The target is YbeY from Geobacter metallireducens, an endoribonuclease of a family involved in ribosomal RNA maturation. The site spans several strands and the helices and loops around them, and the binder is a 71-residue miniprotein that lays two helices across it.

Target sequence: MKVAIANRQRRHPIGTPRLRKVAERILSALGYPDSELSVVITGDLGIRRVNREYLHKDRPTNVISFAMAEGEFGALNPAMLGDVIISADTAAREAEEGGVSFWSRLCFLLLHGILHITGYDHERSGEAEARRMEAKEREIFAILEREGLV

Starting binder: SEEERNQRALELVVNEFRKILAMLRDAKPKMDPEDFKKRARYTVMRLKILYYFHGSEKIKELIEQVEALLN

Structure prediction before any mutation:
Amino acid sequence: MKVAIANRQRRHPIGTPRLRKVAERILSALGYPDSELSVVITGDLGIRRVNREYLHKDRPTNVISFAMAEGEFGALNPAMLGDVIISADTAAREAEEGGVSFWSRLCFLLLHGILHITGYDHERSGEAEARRMEAKEREIFAILEREGLV
Amino acid sequence: SEEERNQRALELVVNEFRKILAMLRDAKPKMDPEDFKKRARYTVMRLKILYYFHGSEKIKELIEQVEALLN
């Protein structure tokens, strides 16, 4: 299991080694003990640039996820699951609005992004799948809390 | 240090995309041409986004190599 985390912003302190452990625990809980993941922590400007230039979305977002491929490379046994890109600026704003710590919200957004990569996509799957994703988020986030990771 | 962690992250990304490039090369004659192009273009997009954040010439080389498969 390899998690590659790049921090490309300085406004919000990130404990990169701690965040790597969180990502690894999430992947283990989901049954991906040998998989790899790329994570980029950026700010609002970086994530909006990705949205505008590559996804043709003109709205704010907290996290962007790219699955390795929708299907077929599983048959080719690729090691990397995909990429998660998180805005630390948005995470901090959402943490304040929600009355939770920055760390707690950052870890939640990472969990959310990983779930999208691993086949949970409530925007495309309807309300039953959205409820399944939300239940899995609660389940895994509770594990992180019990183990002191969050 | 933060710079050392970012460099290790870059190395992992480069190594994984080298594996992906090898898989694309192997898959090209076995896939529907339009499905292959969609996957190669998606790989190029991911690499360009990572190049924006990492700035590595190694990623730029990977972009060129995957783009060569689209011809």

All structures and binding effects here come from computation rather than experiment. Each candidate carries one mutation and is compared with the template, the best design so far.

## Candidate 1: F53V

Binder F53, on helix 2, sits among target R8, V40, T42, V50 and I85, and its backbone hydrogen-bonds to R8. The predicted effect of F53V on binding, judged against the starting template, is a reduction. Valine keeps only V40 and loses the hydrogen bond, probably because it is too short to fill this largely nonpolar pocket.

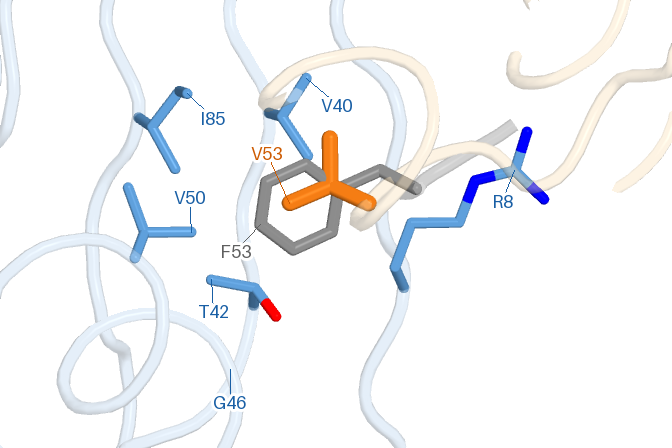
F53V with target R8, V40, T42, V50 and I85, showing the old side chain in gray, the new in orange and target residues in blue. Each close-up shows one of several predicted models, with close polar atoms joined by dashes; the discussion ignores those that don't recur across predictions.

## Candidate 2: F53M

Methionine now replaces the same ring between target V40, V50 and I85. Predicted binding after F53M is greatly reduced. The backbone hydrogen bond to target R8 survives, but only V40 remains as a packing partner, suggesting that a flexible hydrophobic chain cannot stand in for the broad ring.

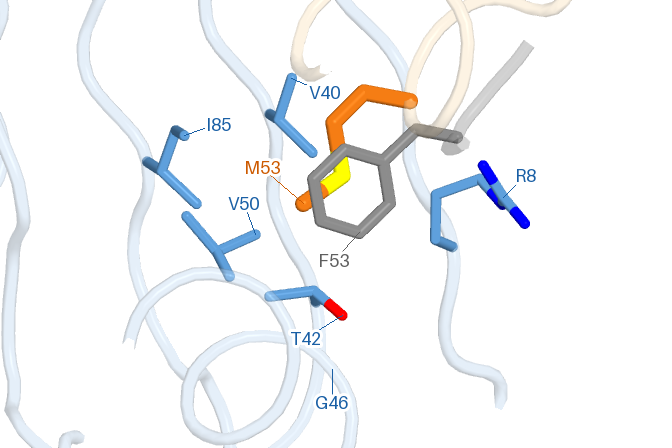
F53M amid target R8, V40, T42, V50 and I85.

## Candidate 3: N6W

Binder N6, on helix 1, only grazes target I5. N6W gives a worse predicted binder. The tryptophan reaches target A6 and R8, while binder R46 loses target M68. The added bulk may disturb the seating elsewhere.

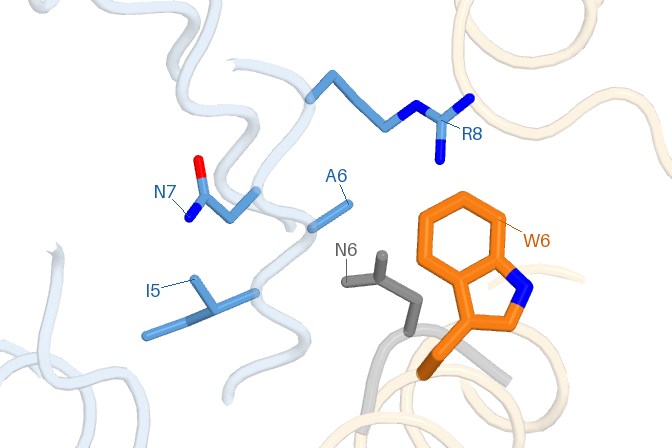
N6W beside target I5, A6, N7 and R8.

## Candidate 4: Y42F

Binder Y42, on helix 2, hydrogen-bonds to the backbone of target A67. Relative to the template, Y42F is predicted to make an equivalent binder. Phenylalanine gives up that bond and rests against target F66, so ring packing may compensate for the missing hydroxyl. The template keeps tyrosine.

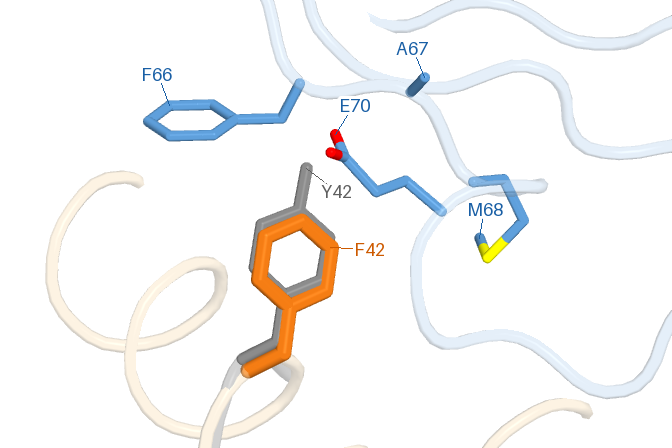
Y42F near target F66, A67, M68 and E70.

## Candidate 5: E2M

Binder E2, at the start of helix 1, makes only glancing contact with target T16. With E2M, the modelled hold on the target tightens. Methionine lies against target N7 and R10, and binder N6 and A9 both gain contact with target A6. It probably covers the nonpolar stem of the arginine and helps settle this end of the helix. E2M enters the template.

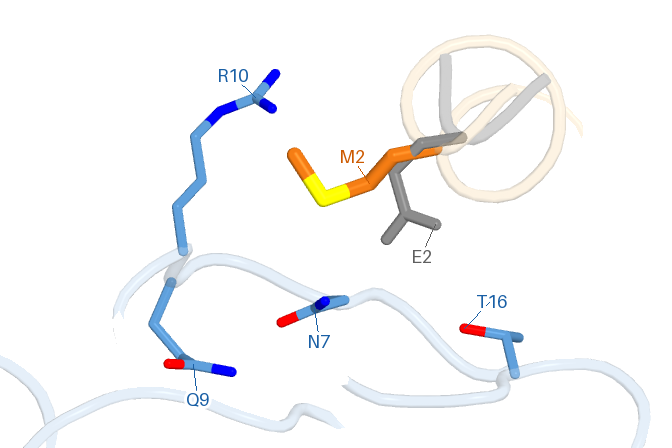
E2M with target N7, Q9, R10 and T16.

## Candidate 6: L24F

Binder L24, late in helix 1, touches target F73. The L24F form is expected to perform on a par with the template. The new ring meets the same F73, while binder Y42 loses its packing against target A67. An aromatic pair apparently offers nothing beyond leucine, which stays.

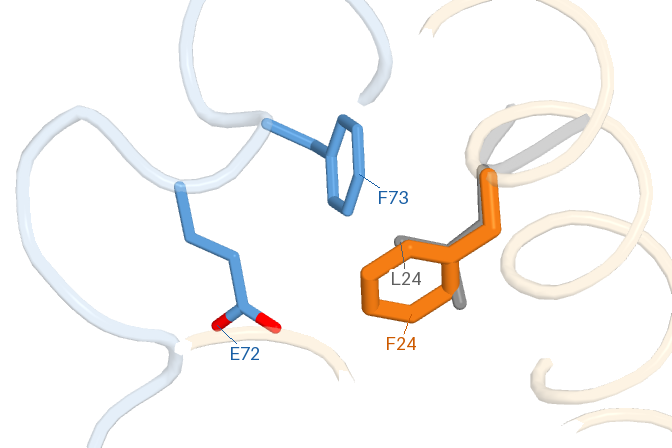
L24F next to target E72 and F73.

## Candidate 7: T43Y

Binder T43, on helix 2, has no consistent partner on the target. The computed effect of T43Y is a reduction in binding. Tyrosine reaches target F73, but binder E16 stops packing against target E36. Accommodating the ring may cost more than its contact returns.

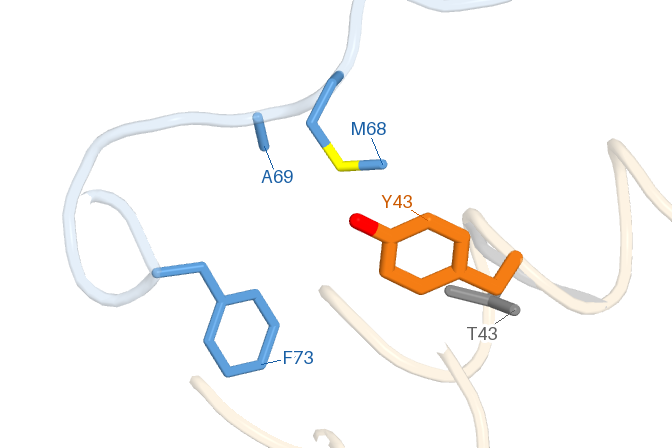
T43Y with target M68, A69 and F73.

## Candidate 8: M2F

Binder M2 lies against target N7 and R10. After M2F, predicted binding is reduced. Phenylalanine keeps both partners, although binder N6 loses target A6. The contacts say little more, but flexible methionine may follow this surface better than a rigid ring.

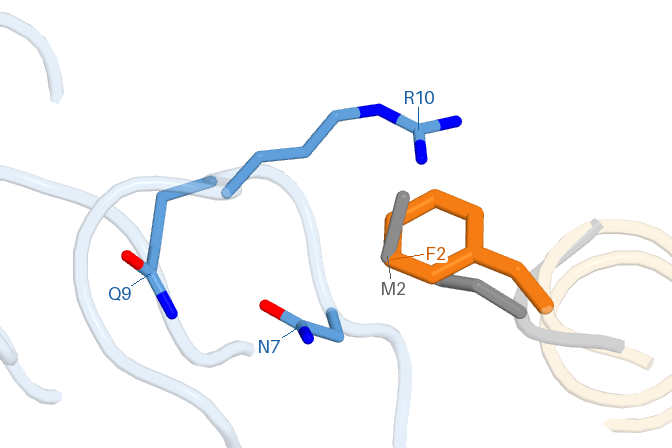
M2F beside target N7, Q9 and R10.

## Candidate 9: Y52W

Binder Y52, on helix 2, leans on R49 in a target helix. Relative to the template, Y52W makes a far poorer predicted binder. Tryptophan still meets R49, but the whole binder shifts. Binder M2 leaves target N7 and R10 for P17, binder R5 loses target T16, and binder N6 picks up target A4 and I5. The larger ring seems to fit only by displacing helix 1.

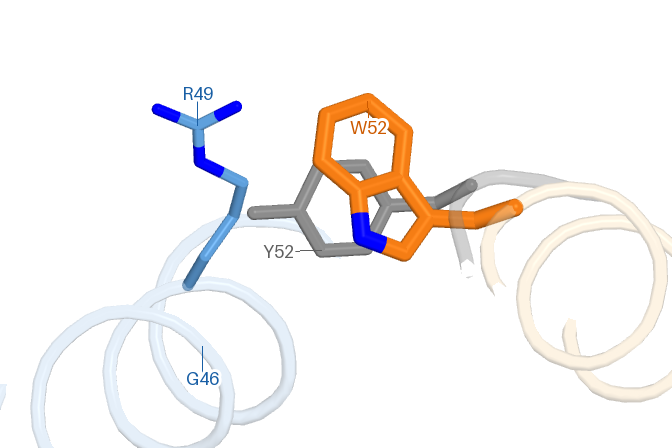
Y52W near target G46 and R49.

## Candidate 10: A9L

Binder A9, on helix 1, sits against the target strand at A4, I5 and A6. With A9L, the predicted hold loosens sharply. The binder can no longer be placed reliably, so there are no new contacts to interpret. Most likely the helix approaches the strand too closely to admit leucine.

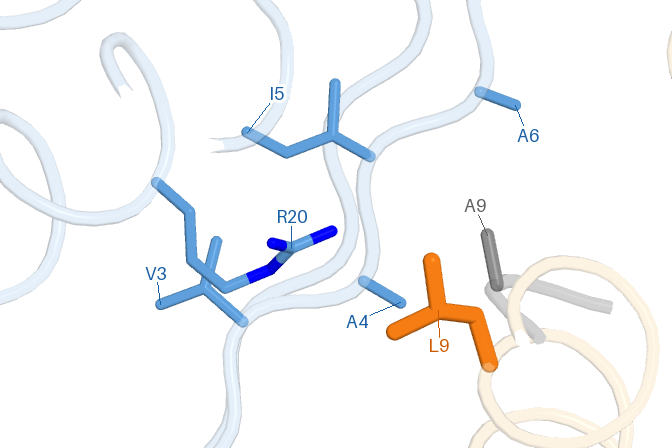
A9L with target V3, A4, I5, A6 and R20.

## Candidate 11: R39L

Binder R39, on helix 2, contacts target F73. The R39L form is predicted to perform better than the template. Leucine keeps F73, and binder M23 gains target P78. A compact nonpolar side chain plausibly suits this hydrophobic patch better than a long, charged one. R39L is carried forward alongside E2M.

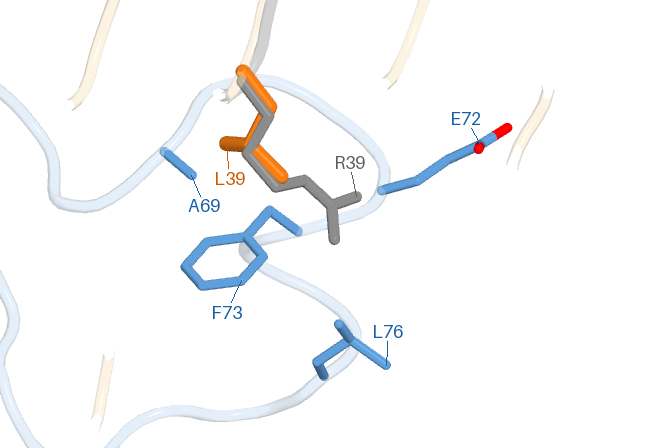
R39L among target A69, E72, F73 and L76.

## Candidate 12: E16M

Binder E16, midway along helix 1, touches target M80 and E36, bringing two negative charges together. The predicted effect of E16M on binding is an improvement. Methionine keeps both neighbours and adds target K2 and L37. Binder N6 loses target A6, but binder R8 and K19 also no longer sit close to the like charges of target R20 and K2, respectively. Less repulsion and fuller packing probably both contribute, and E16M joins the template.

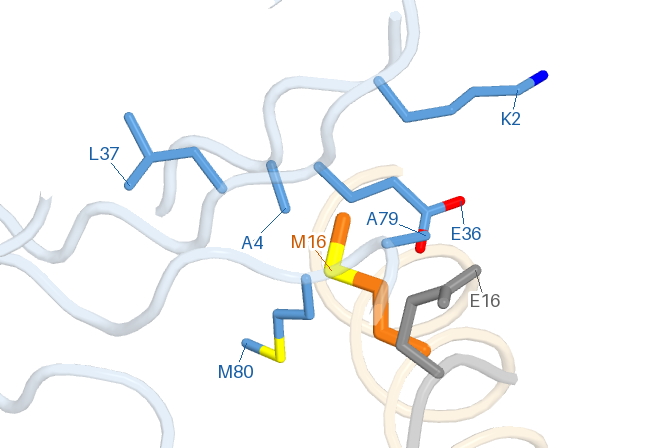
E16M with target K2, E36, L37 and M80.

## Candidate 13: M23A

Binder M23, on helix 1, touches target F73, L76 and P78. Computed binding after M23A is essentially unchanged. Alanine merely brushes L76, while binder D35 gains target F73 and binder R46 gains target M68. Those adjustments may offset the lost packing. The template retains methionine.

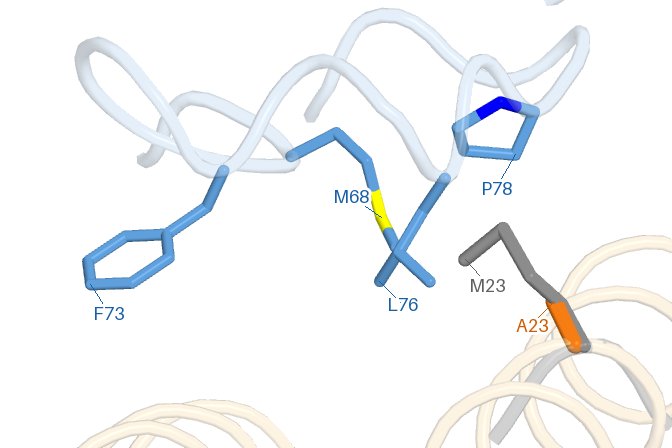
M23A near target M68, F73, L76 and P78.

## Candidate 14: F53N

In the current template, binder F53 contacts target R8, V40, T42, G46, V50 and I85. F53N gives a much worse predicted binder. Asparagine preserves the backbone hydrogen bond to R8 but otherwise meets only V40. A small polar amide presumably leaves the pocket underfilled and is costly to withdraw from water.

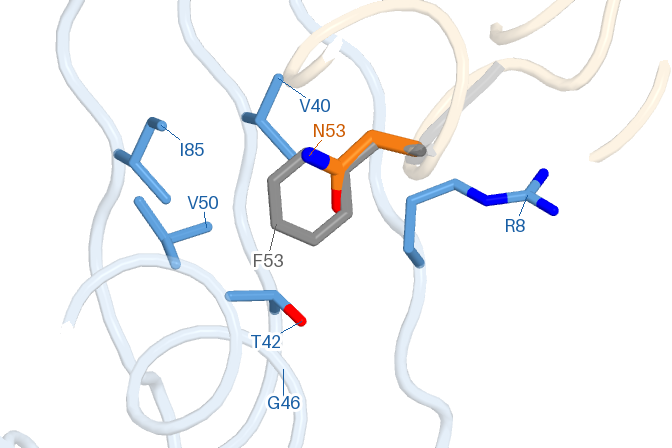
F53N amid target R8, V40, T42, G46, V50 and I85.

## Candidate 15: R46M

Binder R46, on helix 2, lies against target F66 and forms a salt bridge with target D83. Relative to the template, R46M makes an equivalent binder in the prediction. Methionine loses the bridge, keeps F66 and adds target M68 and G82, so nonpolar contact appears to balance the lost charge pair. The mutation is not kept.

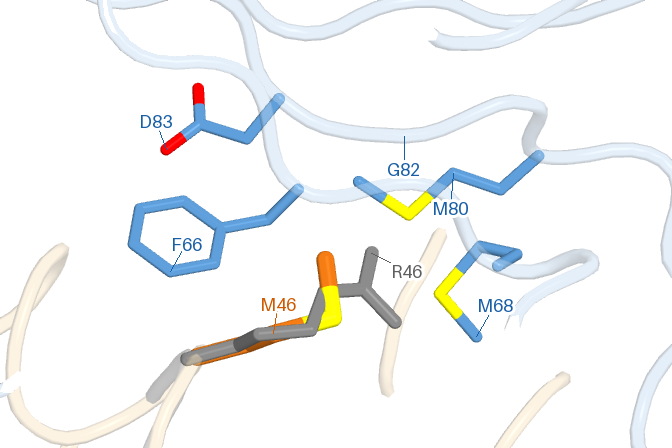
R46M with target F66, M68, G82 and D83.

## Candidate 16: Y42F

Y42F returns on the updated template, where the tyrosine both touches target F66 and hydrogen-bonds to the A67 backbone. The modelled hold on the target is about the same. The ring stays against F66, and binder M31 and D35 gain contact with target E72. The hydroxyl again looks dispensable, though tyrosine remains in the template.

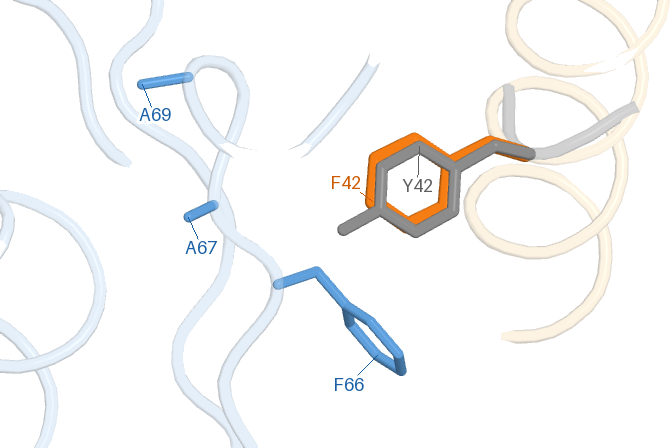
Y42F beside target F66, A67 and A69.

## Candidate 17: R5L

Binder R5, on helix 1, rests against T16 and P17 of a target helix. The R5L form is predicted to perform on a par with the template. Leucine keeps only T16, and binder K19 moves near the like-charged target K2. This peripheral position seems not to depend on its charge, and the template stands.

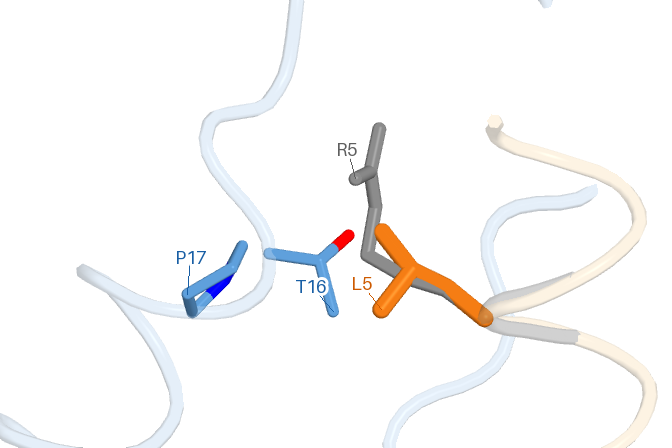
R5L next to target T16 and P17.

## Candidate 18: R46V

R46V shortens the binder arginine that touches target F66 and pairs with target D83. Its computed effect on binding is neutral. Valine contacts target F66 and M68, while binder F17 gains M68 and binder I20 trades it for target F73. As with methionine, local repacking apparently makes up for the salt bridge. Arginine stays.

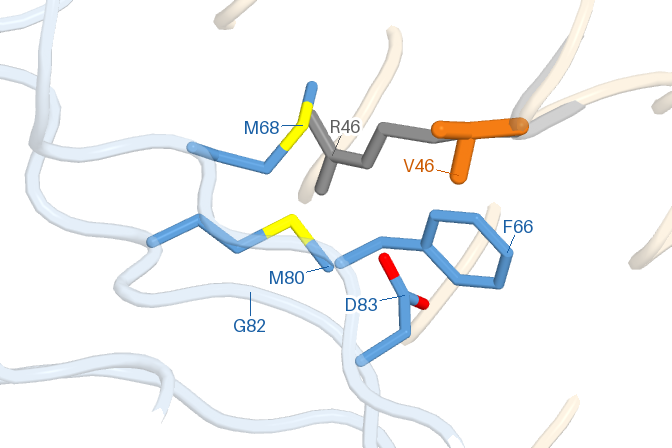
R46V with target F66, M68, G82 and D83.

## Candidate 19: F53Q

F53Q puts glutamine in place of the binder ring enclosed by target R8, V40, T42, G46, V50 and I85. The predicted effect, judged against the template, is a reduction in binding. Only the V40 contact and the backbone hydrogen bond to R8 persist. Every replacement here loses most of the ring's packing, the likely common cause, although the contacts do not explain why methionine and asparagine cost more than valine and glutamine.

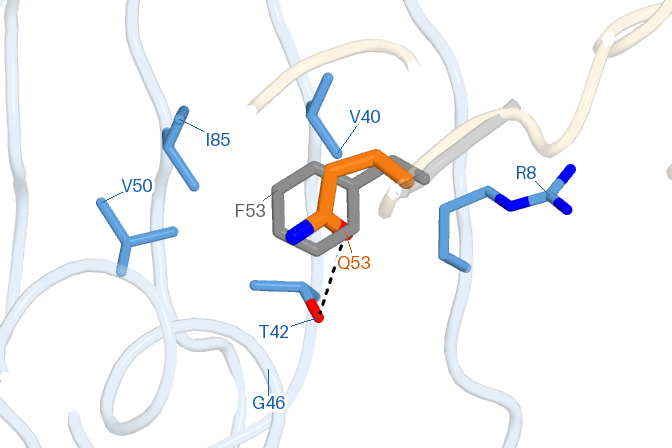
F53Q amid target R8, V40, T42, G46, V50 and I85.

## What the predictions favor

The best design combines E2M, E16M and R39L. It is predicted to bind far better than the start, and its interface is modelled with confidence.

Final binder: SMEERNQRALELVVNMFRKILAMLRDAKPKMDPEDFKKLARYTVMRLKILYYFHGSEKIKELIEQVEALLN

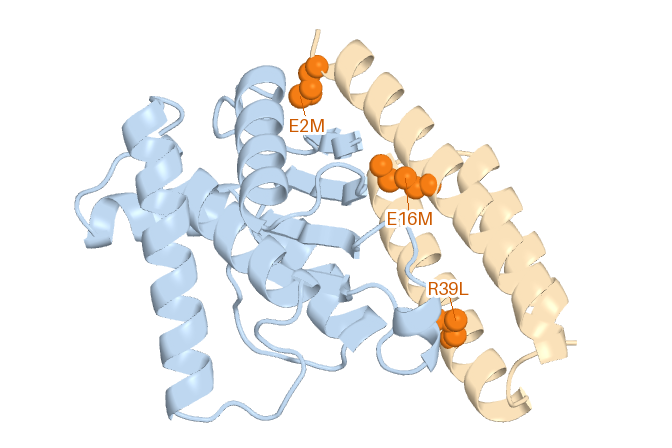
The final complex, with the target pale blue, the binder pale orange and the side chains changed by E2M, E16M and R39L as orange spheres.

Along binder helix 1, the predictions favor a small residue at position 9, where alanine fits closely against target A4, I5 and A6. They favor methionine at position 2, against target N7 and R10, over either glutamate or phenylalanine. Methionine is also preferred to glutamate at position 16, beside the acidic target E36.

Along helix 2, they favor phenylalanine at position 53, filling the pocket around target V40, V50 and I85, and leucine over arginine at position 39, against target F73. Binder M45 and I49 cover target Y54 and F66, though neither is varied here. Binder positions 5, 23, 24, 42 and 46 tolerate the substitutions tried, and neither the hydrogen bond to target A67 nor the salt bridge to target D83 appears essential.

The predictions disfavor aliphatic or polar replacements for binder F53, and extra bulk at binder positions 6, 9, 43 and 52, especially leucine at 9 and tryptophan at 52. Overall, they favor nonpolar side chains sized to the available space, leaving both helices seated on the target.